# Editing an antibody Fv against ribosomal protein bS16

The target was small ribosomal subunit protein bS16 from Syntrophomonas wolfei subsp. wolfei: MATRIRLRRMGAKKSPFYRLVVADSRYPRDGRFIEELGYYNPSTTPATVKIDEEKALKWLASGAKPSDTARSLLQKQGIMARFAEIRK

The starting antibody Fv was: VH: EVQLQESGPSLVKPSQTLSLTCSVTGDSHIYVHWNWIRKFPGNKLEYMGYINFKGITSYNPSLESRISITRDTSKNQYYLQLNSVTTEDTATYFCARIDYQRTLDYWGQGTTLTVSS VL: QAVVTQESALTTSPGETVTLTCRSSTGAEIGYYSVNWVQEKPDHLFTGLIGGTSNRAPGVPARFSGSLIGDKAALTITGAQTEDEAIYFCALKDVSPYVFGGGTKLTVL

In silico complex, binder last:
């Protein structure tokens, strides 16, 4: 089945907090997930990001497709560049 | 209903490799994680790692140089290998499932392994 | 890395509400953690109670609930029963694998 890497909203409407997760593409965006990869708290200054790079790379190599927002986050952390290097 | 059972030797000598098997029966959702956890004398628990349906593993950093978790999906079995054991690896070893709601919902009964000369 | 701290022992009575707590020694907010609670009864009988911070495992009585309170994860037993006498472990996970606390021995008199 198709797997996606996407942000799962956890926080209150006025104080968003996100987990970066791997989920089945058929699951609701903020519902069940297969794997936790990290978190993103935009409410801090500077925003807090922590991602398990090794696990994220393994999931990308397995064919998990990041959403545009998740891809942007992974790019800012250097993980997409690392993934491109591994694939050569 | 899912049942898990650990099996393997009860005694291993220092510097050897311990090898344990988790046998799973019953229906299980494919998106679960199959975990190894150990309990030391003195009642401390240590999470060791997991393997999932894609064969992706994640290990406790303290064990990463010595641990290997593998599987045989045709037998519904999951394997723990820990290299270069010492007496500090004496523990009761458990396999357990993490489900889609992130609960450790099914546990094996545990198997006690002693590392001694 | 992280040290996960739990009360070493608590005593309650049948029918009372008791709350067990769990915290990390790091500087990270407890909301960054995914939380698991497990129960151990004699002869290494482990039962999962709560995962994903507040999700009750199948078959676990409704008197068990999980939450976040201040800087701690909490397991609340509403209307404790004598069979709830056990050791309770929490496990915290941020991006690293779970780290278990030392366990809380709950006595129900």
């Amino acid at each position: 089945m198709a797997t996606r890497i996407r942000l799962r909203r956890m926080g209150a409407k006025k104080s968003p907090f996100y987990r970066l997760v791997v989920a089945d593409s058929r699951y609701p965006r903020d519902g069940r997930f297969i794997e936790e990869l990290g978190y993103y708290n935009p409410s801090t200054t500077p925003a807090t990001v922590k991602i398990d790079e090794e696990k994220a790379l393994k999931w990308l190599a397995s064919g998990a497709k990041p959403s545009d927002t998740a891809r942007s986050l992974l790019q800012k952390q250097g993980i997409m560049a690392r993934f491109a290097e591994i694939r050569k | 209903e899912v049942q898990l059972q650990e099996s393997g030797p009860s005694l291993v000598k220092p510097s050897q490799t311990l090898s344990l098997t988790c046998s799973v029966t019953g229906d299980s959702h494919i998106y679960v994680h199959w975990n190894w956890i150990r309990k030391f004398p003195g009642n401390k628990l240590e999470y060791m790692g997991y393997i999932n349906f894609k064969g992706i593993t994640s290990y406790n950093p303290s064990l990463e140089s010595r641990i290997s978790i593998t599987r045989d999906t045709s037998k519904n079995q999951y394997y723990l290998q820990l290299n270069s054991v010492t007496t500090e690896d004496t523990a009761t070893y458990f396999c357990a499932r993490i489900d889609y709601q992130r609960t450790l919902d099914y546990w094996g009964q545990g198997t006690t392994l002693t590392v001694s000369s | 890395q992280a040290v996960v701290t739990q009360e070493s022992a608590l005593t309650t009575s049948p029918g009372e509400t008791v709350t067990l707590t769990c915290r990390s020694s790091t500087g990270a907010e407890i909301g960054y953690y995914s939380v698991n609670w497990v129960q151990e009864k004699p002869d290494h009988l482990f039962t999962g109670l709560i995962g994903g911070t507040s999700n009750r495992a199948p078959g676990v009585p409704a008197r068990f609930s999980g939450s976040l309170i201040g800087d701690k994860a909490a397991l609340t037993i509403t209307g404790a029963q004598t069979e709830d006498e056990a050791i309770y472990f929490c496990a915290l996970k941020d991006v690293s694998p779970y780290v278990f606390g030392g366990g809380t021995k709950l006595t129900v008199l």

The site ran along target strand residues I34 to Y39, flanked by F17 and R19, a loop carrying Y27, R32 and F33, and a helix carrying K55, K58 and W59. The binder's heavy chain (HC) covered the loop and helix, while its light chain (LC) met target R19, E36, Y39 and K50. Numbering is sequential along each chain rather than by an antibody scheme.

All structures and outcomes here were computed, and none was measured experimentally. Each mutant was compared with the baseline, the best design up to that point.

## LC Y32→L

Introducing LC Y32→L was predicted to lower binding sharply. This CDR-L1 tyrosine had lain against target F17, Y39 and N41 and hydrogen-bonded to N41. With leucine, the Fv could not be placed reliably, suggesting that a smaller aliphatic group could not replace the ring and its hydroxyl.

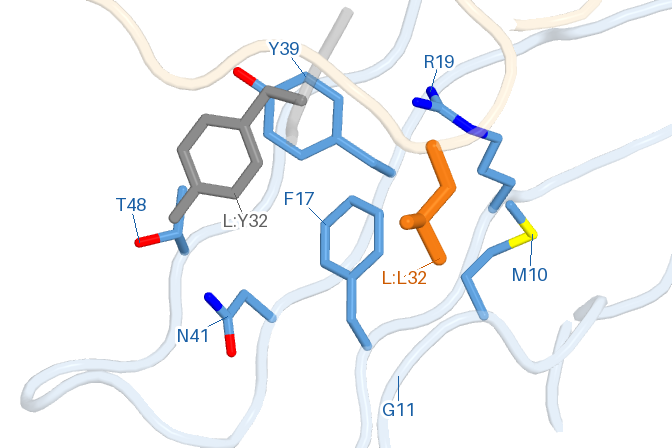
LC Y32→L overlaid on the baseline pose, with the old side chain gray, the new one orange, and target residues including F17, Y39 and N41 blue. Only one of the repeated predictions is pictured each time, with dashes for its possible hydrogen bonds; the discussion ignores those that don't recur across predictions.

## HC Y50→K / LC Y33→P

Per the model, binding after HC Y50→K / LC Y33→P fell far below the baseline. HC Y50 had hydrogen-bonded to target E35, and the LC Y33 backbone to target R19. No dependable pose emerged. Proline may have distorted CDR-L1, but the pair did not separate the two effects.

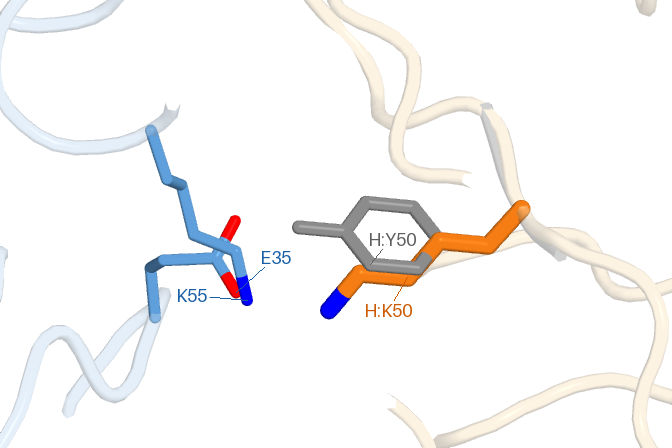
HC Y50→K overlaid on the baseline pose beside target E35 and K55.

## HC I56→P / LC S34→P

For HC I56→P / LC S34→P, the predicted outcome was a large loss of affinity. HC P56 kept the isoleucine's contact with target W59 but lost K58, while LC position 34 still only grazed target R19 and E36. Elsewhere, HC F53 left target W59, and hydrogen bonds from HC Y100 to target R32 and LC G31 to target R19 disappeared. New contacts, including a bond from HC Y50 to target K55, apparently did not compensate.

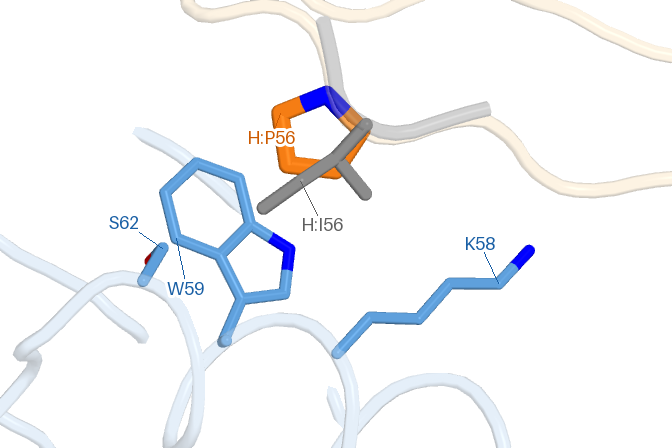
HC I56→P with target K58, W59 and S62.

## LC S34→K / LC V95→T

With LC S34→K / LC V95→T, the complex was expected to be much less stable, and its geometry was uncertain. Threonine added polarity where valine had rested on target Y39 and K50, and lysine put a long cation near target R19 as well as E36. Either could have been responsible.

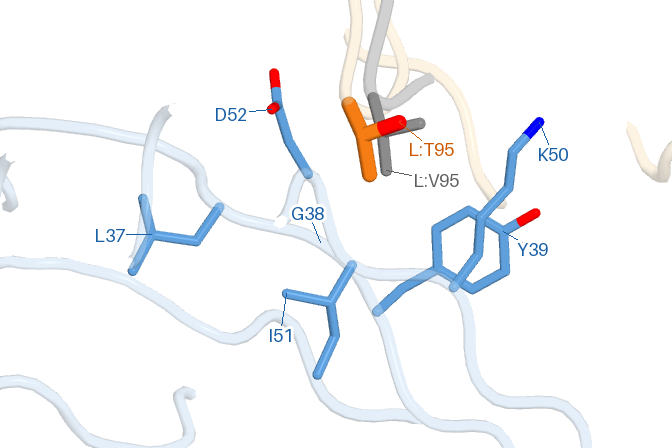
LC V95→T overlaid on the baseline pose near target G38, Y39 and K50.

## HC I56→D / HC T57→E / LC V95→F

Introducing HC I56→D / HC T57→E / LC V95→F greatly lowered predicted binding and left no trustworthy pose. Acids near target K58 might seem attractive, but HC I56 had supplied nonpolar contact with target K58 and W59, and HC T57 had bonded through its backbone. Phenylalanine may also have crowded target Y39 and K50.

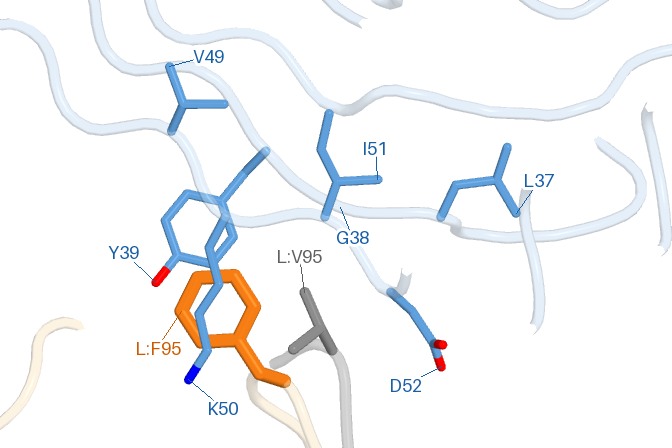
LC V95→F overlaid on the baseline pose near target Y39, K50 and I51.

## HC Y31→M / HC H33→Y / HC I56→P

Modelled binding dropped steeply after HC Y31→M / HC H33→Y / HC I56→P. The original residues had respectively hydrogen-bonded to target D24, bonded to the target I34 backbone, and leaned on target K58 and W59. Without a credible pose, the damage could not be apportioned.

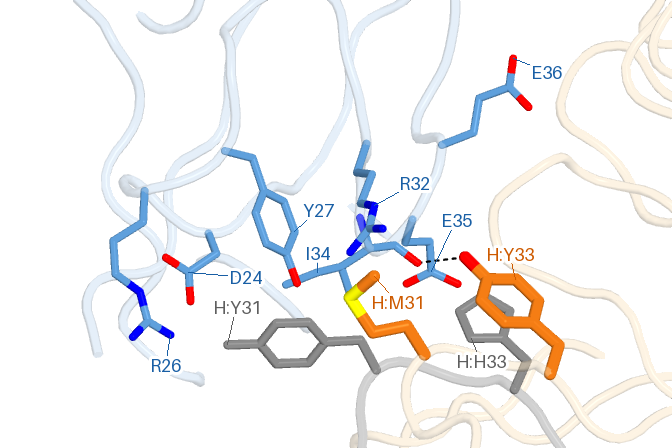
HC Y31→M / HC H33→Y with target D24, Y27, I34 and E35.

## HC D99→N

The prediction for HC D99→N was a large loss of affinity, with no settled pose. This CDR-H3 aspartate had made no steady target contact, so the contacts did not explain the result. It may have supported the loop's shape.

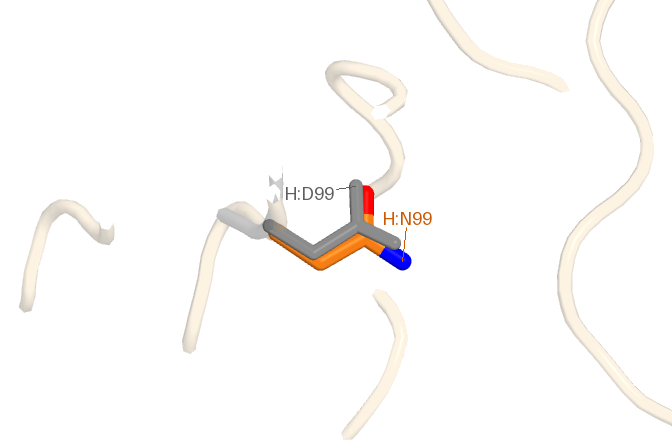
HC D99→N overlaid on the baseline pose, with no target residue close enough to draw.

## HC Y50→K

Given HC Y50→K alone, the complex was expected to be far less stable, and again it could not be modelled with confidence. The lysine was therefore harmful even without the earlier proline. It might have paired with target E35, the tyrosine's partner, but it removed a ring and brought positive charge near target K55.

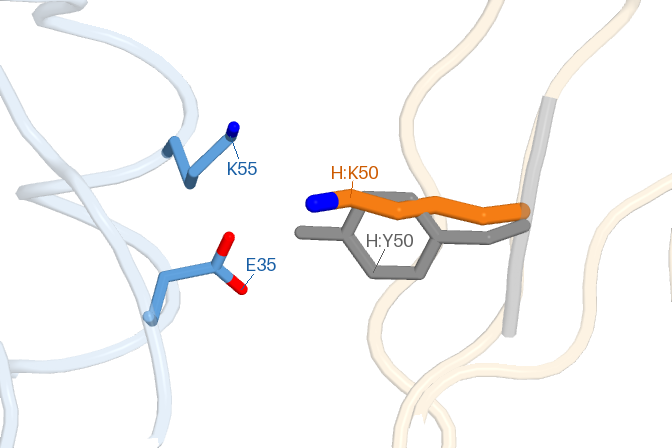
HC Y50→K superimposed on the baseline pose with target E35 and K55.

## HC H29→Y / HC I56→Y

Introducing HC H29→Y / HC I56→Y was predicted to weaken binding severely. HC H29 had only brushed target Y27, whereas HC I56 had sat against target K58 and W59. Extra bulk against that helix was a possible cause, though there was no reliable structure to check.

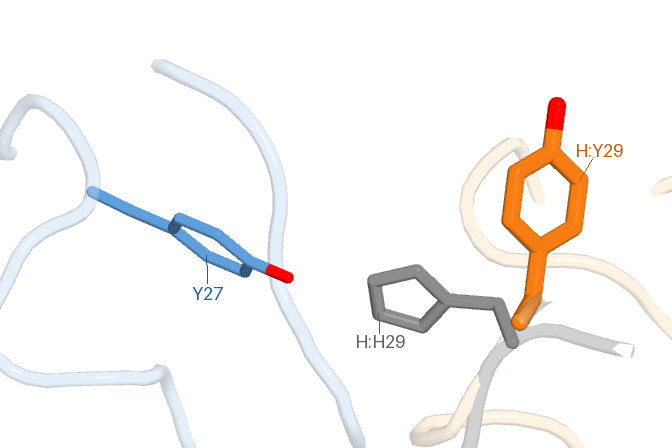
HC H29→Y overlaid on the baseline pose beside target Y27.

## HC Y50→R

Per the model, HC Y50→R sent binding far downward and left the pose unresolved. Both cations had now failed to replace the tyrosine at target E35, suggesting that a neutral aromatic donor suited this spot better. The starting design remained the baseline.

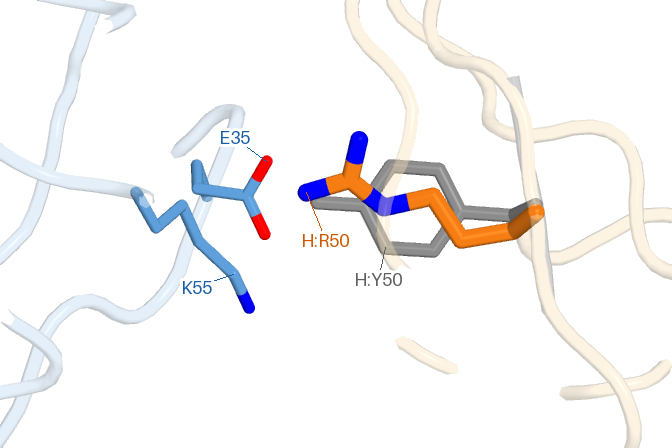
HC Y50→R overlaid on the baseline pose with target E35 and K55.

## HC Y31→R

For HC Y31→R, the predicted outcome was a gain of affinity, and this mutant became the baseline. The tyrosine's hydrogen bond to target D24 became a salt bridge, and arginine kept contact with target I34 while exchanging Y27 for M1. The ion pair presumably outweighed the nearby positive charge of target R26 and the loss of the bond from HC Y100 to target R32.

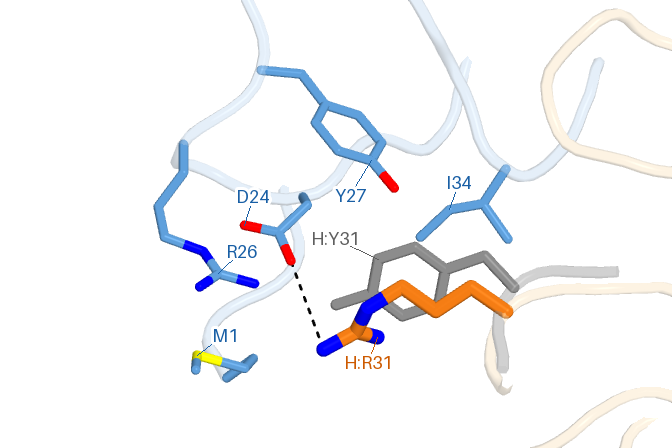
HC Y31→R with target M1, D24, R26, Y27 and I34.

## HC Y100→L / HC R102→Q

Once the binder acquired HC Y100→L / HC R102→Q, the complex was predicted to be more stable, and both edits were kept. Where tyrosine had contacted only target R32, leucine nestled among Y27, R32 and I34 and formed a main-chain hydrogen bond with target F33. Glutamine retained the arginine's packing on target F33 but bonded to the backbone of F33 instead of I34. HC H33 also gained contact with target E35. Better fit and less positive charge near target R32 may both have helped.

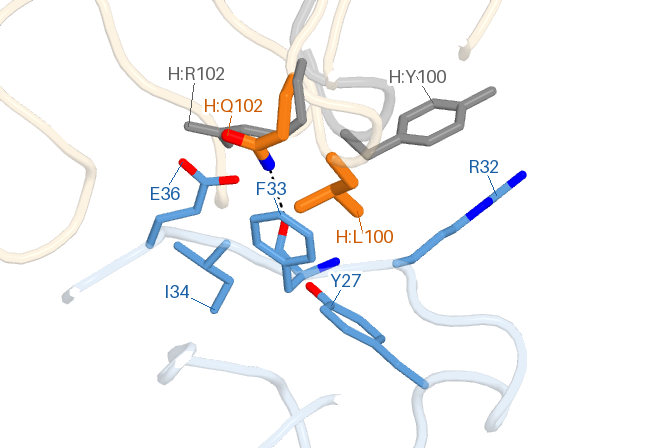
HC Y100→L / HC R102→Q with target Y27, R32, F33 and I34.

## HC R31→I / LC Y32→Q / LC D94→E

Introducing HC R31→I / LC Y32→Q / LC D94→E lowered computed binding drastically, with no convincing pose. The edits removed the cation paired with target D24, took the ring away from target F17 and Y39, and lengthened the acid paired with target K50. Any of these could have contributed.

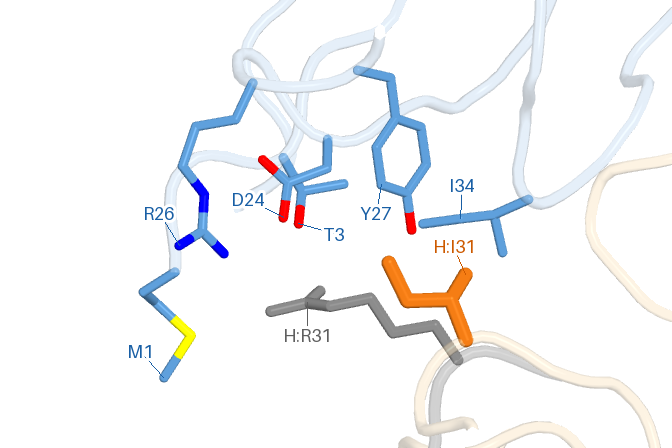
HC R31→I overlaid on the baseline pose near target D24, R26 and I34.

## HC L100→I / LC Y32→M

Per the model, binding after HC L100→I / LC Y32→M moved sharply downward. Isoleucine touched target R32 and F33 but lost Y27, I34 and the main-chain bond. Methionine kept target F17, Y39 and the backbone bond to R19, while losing N41 and T48. Although LC V95 gained target G38, hydrophobicity without the matching shape seemed insufficient.

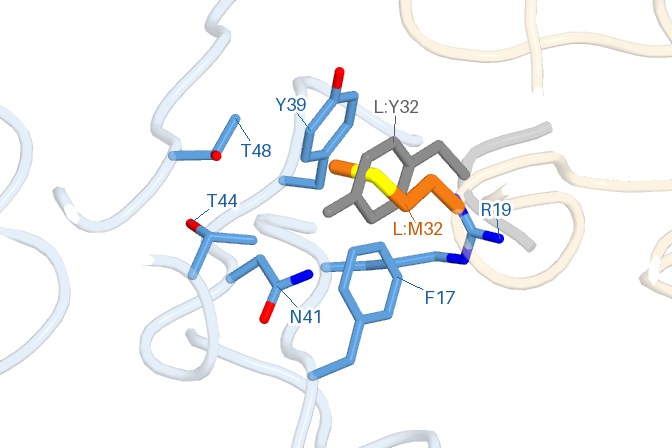
LC Y32→M with target F17, R19, Y39, N41 and T48.

## LC D94→L

The predicted result of LC D94→L was a loss of affinity. Leucine gave up the salt bridge to target K50 for contact with target Y39 and a backbone bond to R19. Meanwhile, LC G31 lost its bond to target R19, and HC H33 lost its packing on target I34 and its bond to E35. The charge pair appeared to be worth more than the added nonpolar surface.

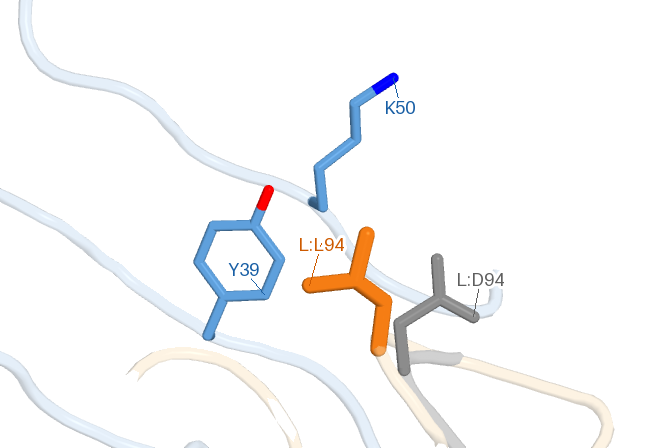
LC D94→L with target Y39 and K50.

## HC N52→Q / LC Y32→R

With HC N52→Q / LC Y32→R, the complex was expected to be less stable. Glutamine settled against target W59, which asparagine had scarcely reached, and HC K54 gained a bond to the target S62 backbone. HC H33 switched its bond from target E35 to the I34 backbone. Arginine kept target F17 and R19 and hydrogen-bonded to Y39, but lost N41 and T48, a plausible source of the decline.

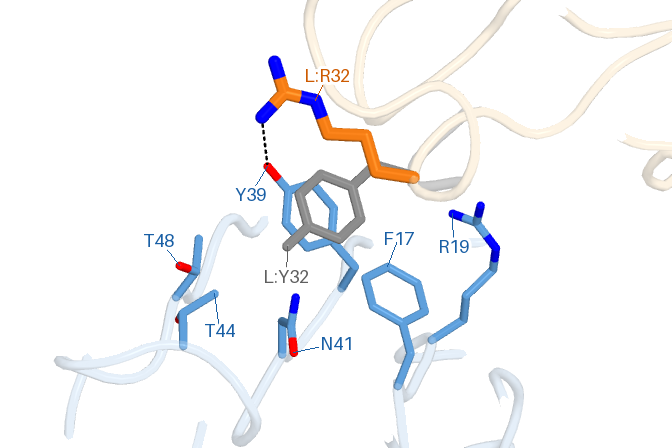
LC Y32→R with target F17, Y39, N41 and T48.

## HC Q101→Y / LC Y32→R

Introducing HC Q101→Y / LC Y32→R was predicted to lower binding. The new tyrosine lay against target R32, which glutamine had only skimmed, while LC R32 again gave up target N41 and T48. The shared arginine was the likelier cause in both mutants, although it was never tried alone.

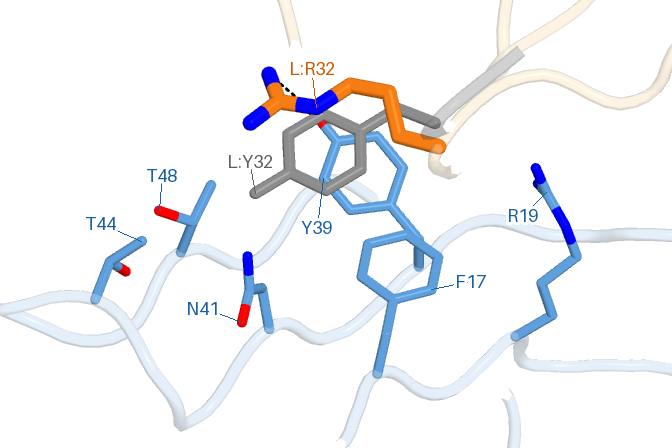
LC Y32→R among target F17, R19, Y39 and N41.

## HC R31→Y / HC Q101→D / LC S34→L

Modelled binding rose after HC R31→Y / HC Q101→D / LC S34→L, and all three edits were kept. Aspartate turned a glancing contact with target R32 into a salt bridge. Leucine replaced the serine's hydrogen bond to target E36 with packing across R19, F33 and E36. The restored tyrosine traded the salt bridge to target D24 for a hydrogen bond, contacted target M1 and Y27, and removed the like charge near R26. HC L100 lost its main-chain bond to target F33. No single edit could be credited, particularly as arginine had earlier beaten tyrosine at HC position 31.

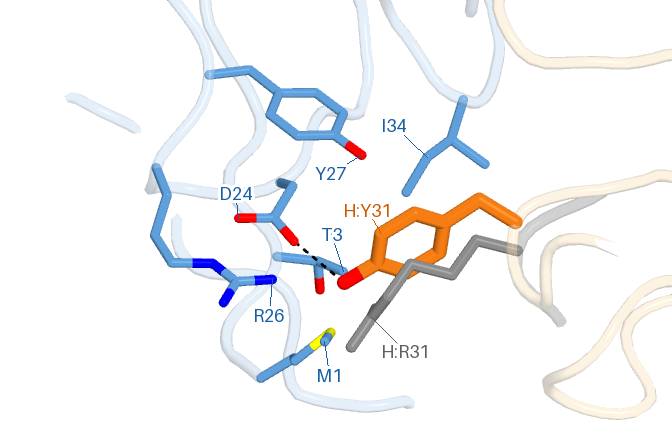
HC R31→Y with target M1, D24, R26, Y27 and I34.

## The resulting design

That last mutant was the best overall, with a confidently modelled interface and predicted binding far better than at the start. Its net edits were HC Y100→L / HC Q101→D / HC R102→Q / LC S34→L.

Its sequence was: VH: EVQLQESGPSLVKPSQTLSLTCSVTGDSHIYVHWNWIRKFPGNKLEYMGYINFKGITSYNPSLESRISITRDTSKNQYYLQLNSVTTEDTATYFCARIDLDQTLDYWGQGTTLTVSS VL: QAVVTQESALTTSPGETVTLTCRSSTGAEIGYYLVNWVQEKPDHLFTGLIGGTSNRAPGVPARFSGSLIGDKAALTITGAQTEDEAIYFCALKDVSPYVFGGGTKLTVL

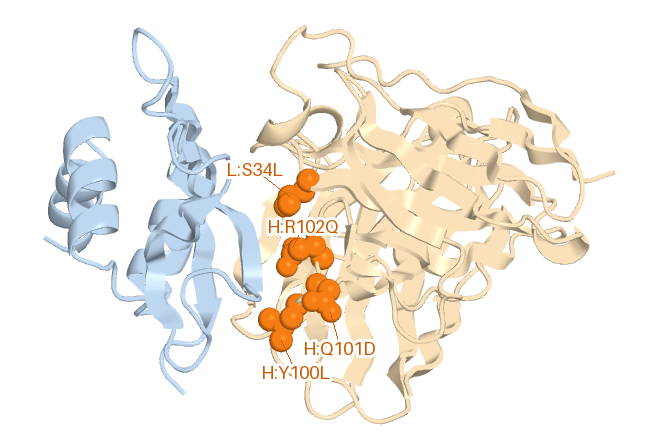
The whole final complex, with the target pale blue, the binder pale orange, and side chains that differ from the start as orange spheres.

## What the predictions favored

The predictions favored tyrosine at LC 32, against target F17, Y39 and N41, and at HC 50, bonded to target E35. They also favored aspartate at LC 94, opposite target K50, and at HC 99, despite its lack of steady contact. At HC 31, the successful designs offered target D24 a hydrogen-bond donor, either tyrosine or arginine.

Combined edits gave less direct support for leucine, aspartate and glutamine at HC 100 to 102, fitted around target R32 and F33, and for leucine at LC 34. They likewise argued for keeping aliphatic residues at HC 56, against target K58 and W59, and at LC 95, against target Y39 and K50.

The clearest things to avoid were cations at HC 50, loss of the LC Y32 ring, and neutralizing LC D94 or HC D99. Every mutant that added a CDR proline also had far weaker predicted binding, though always alongside other edits.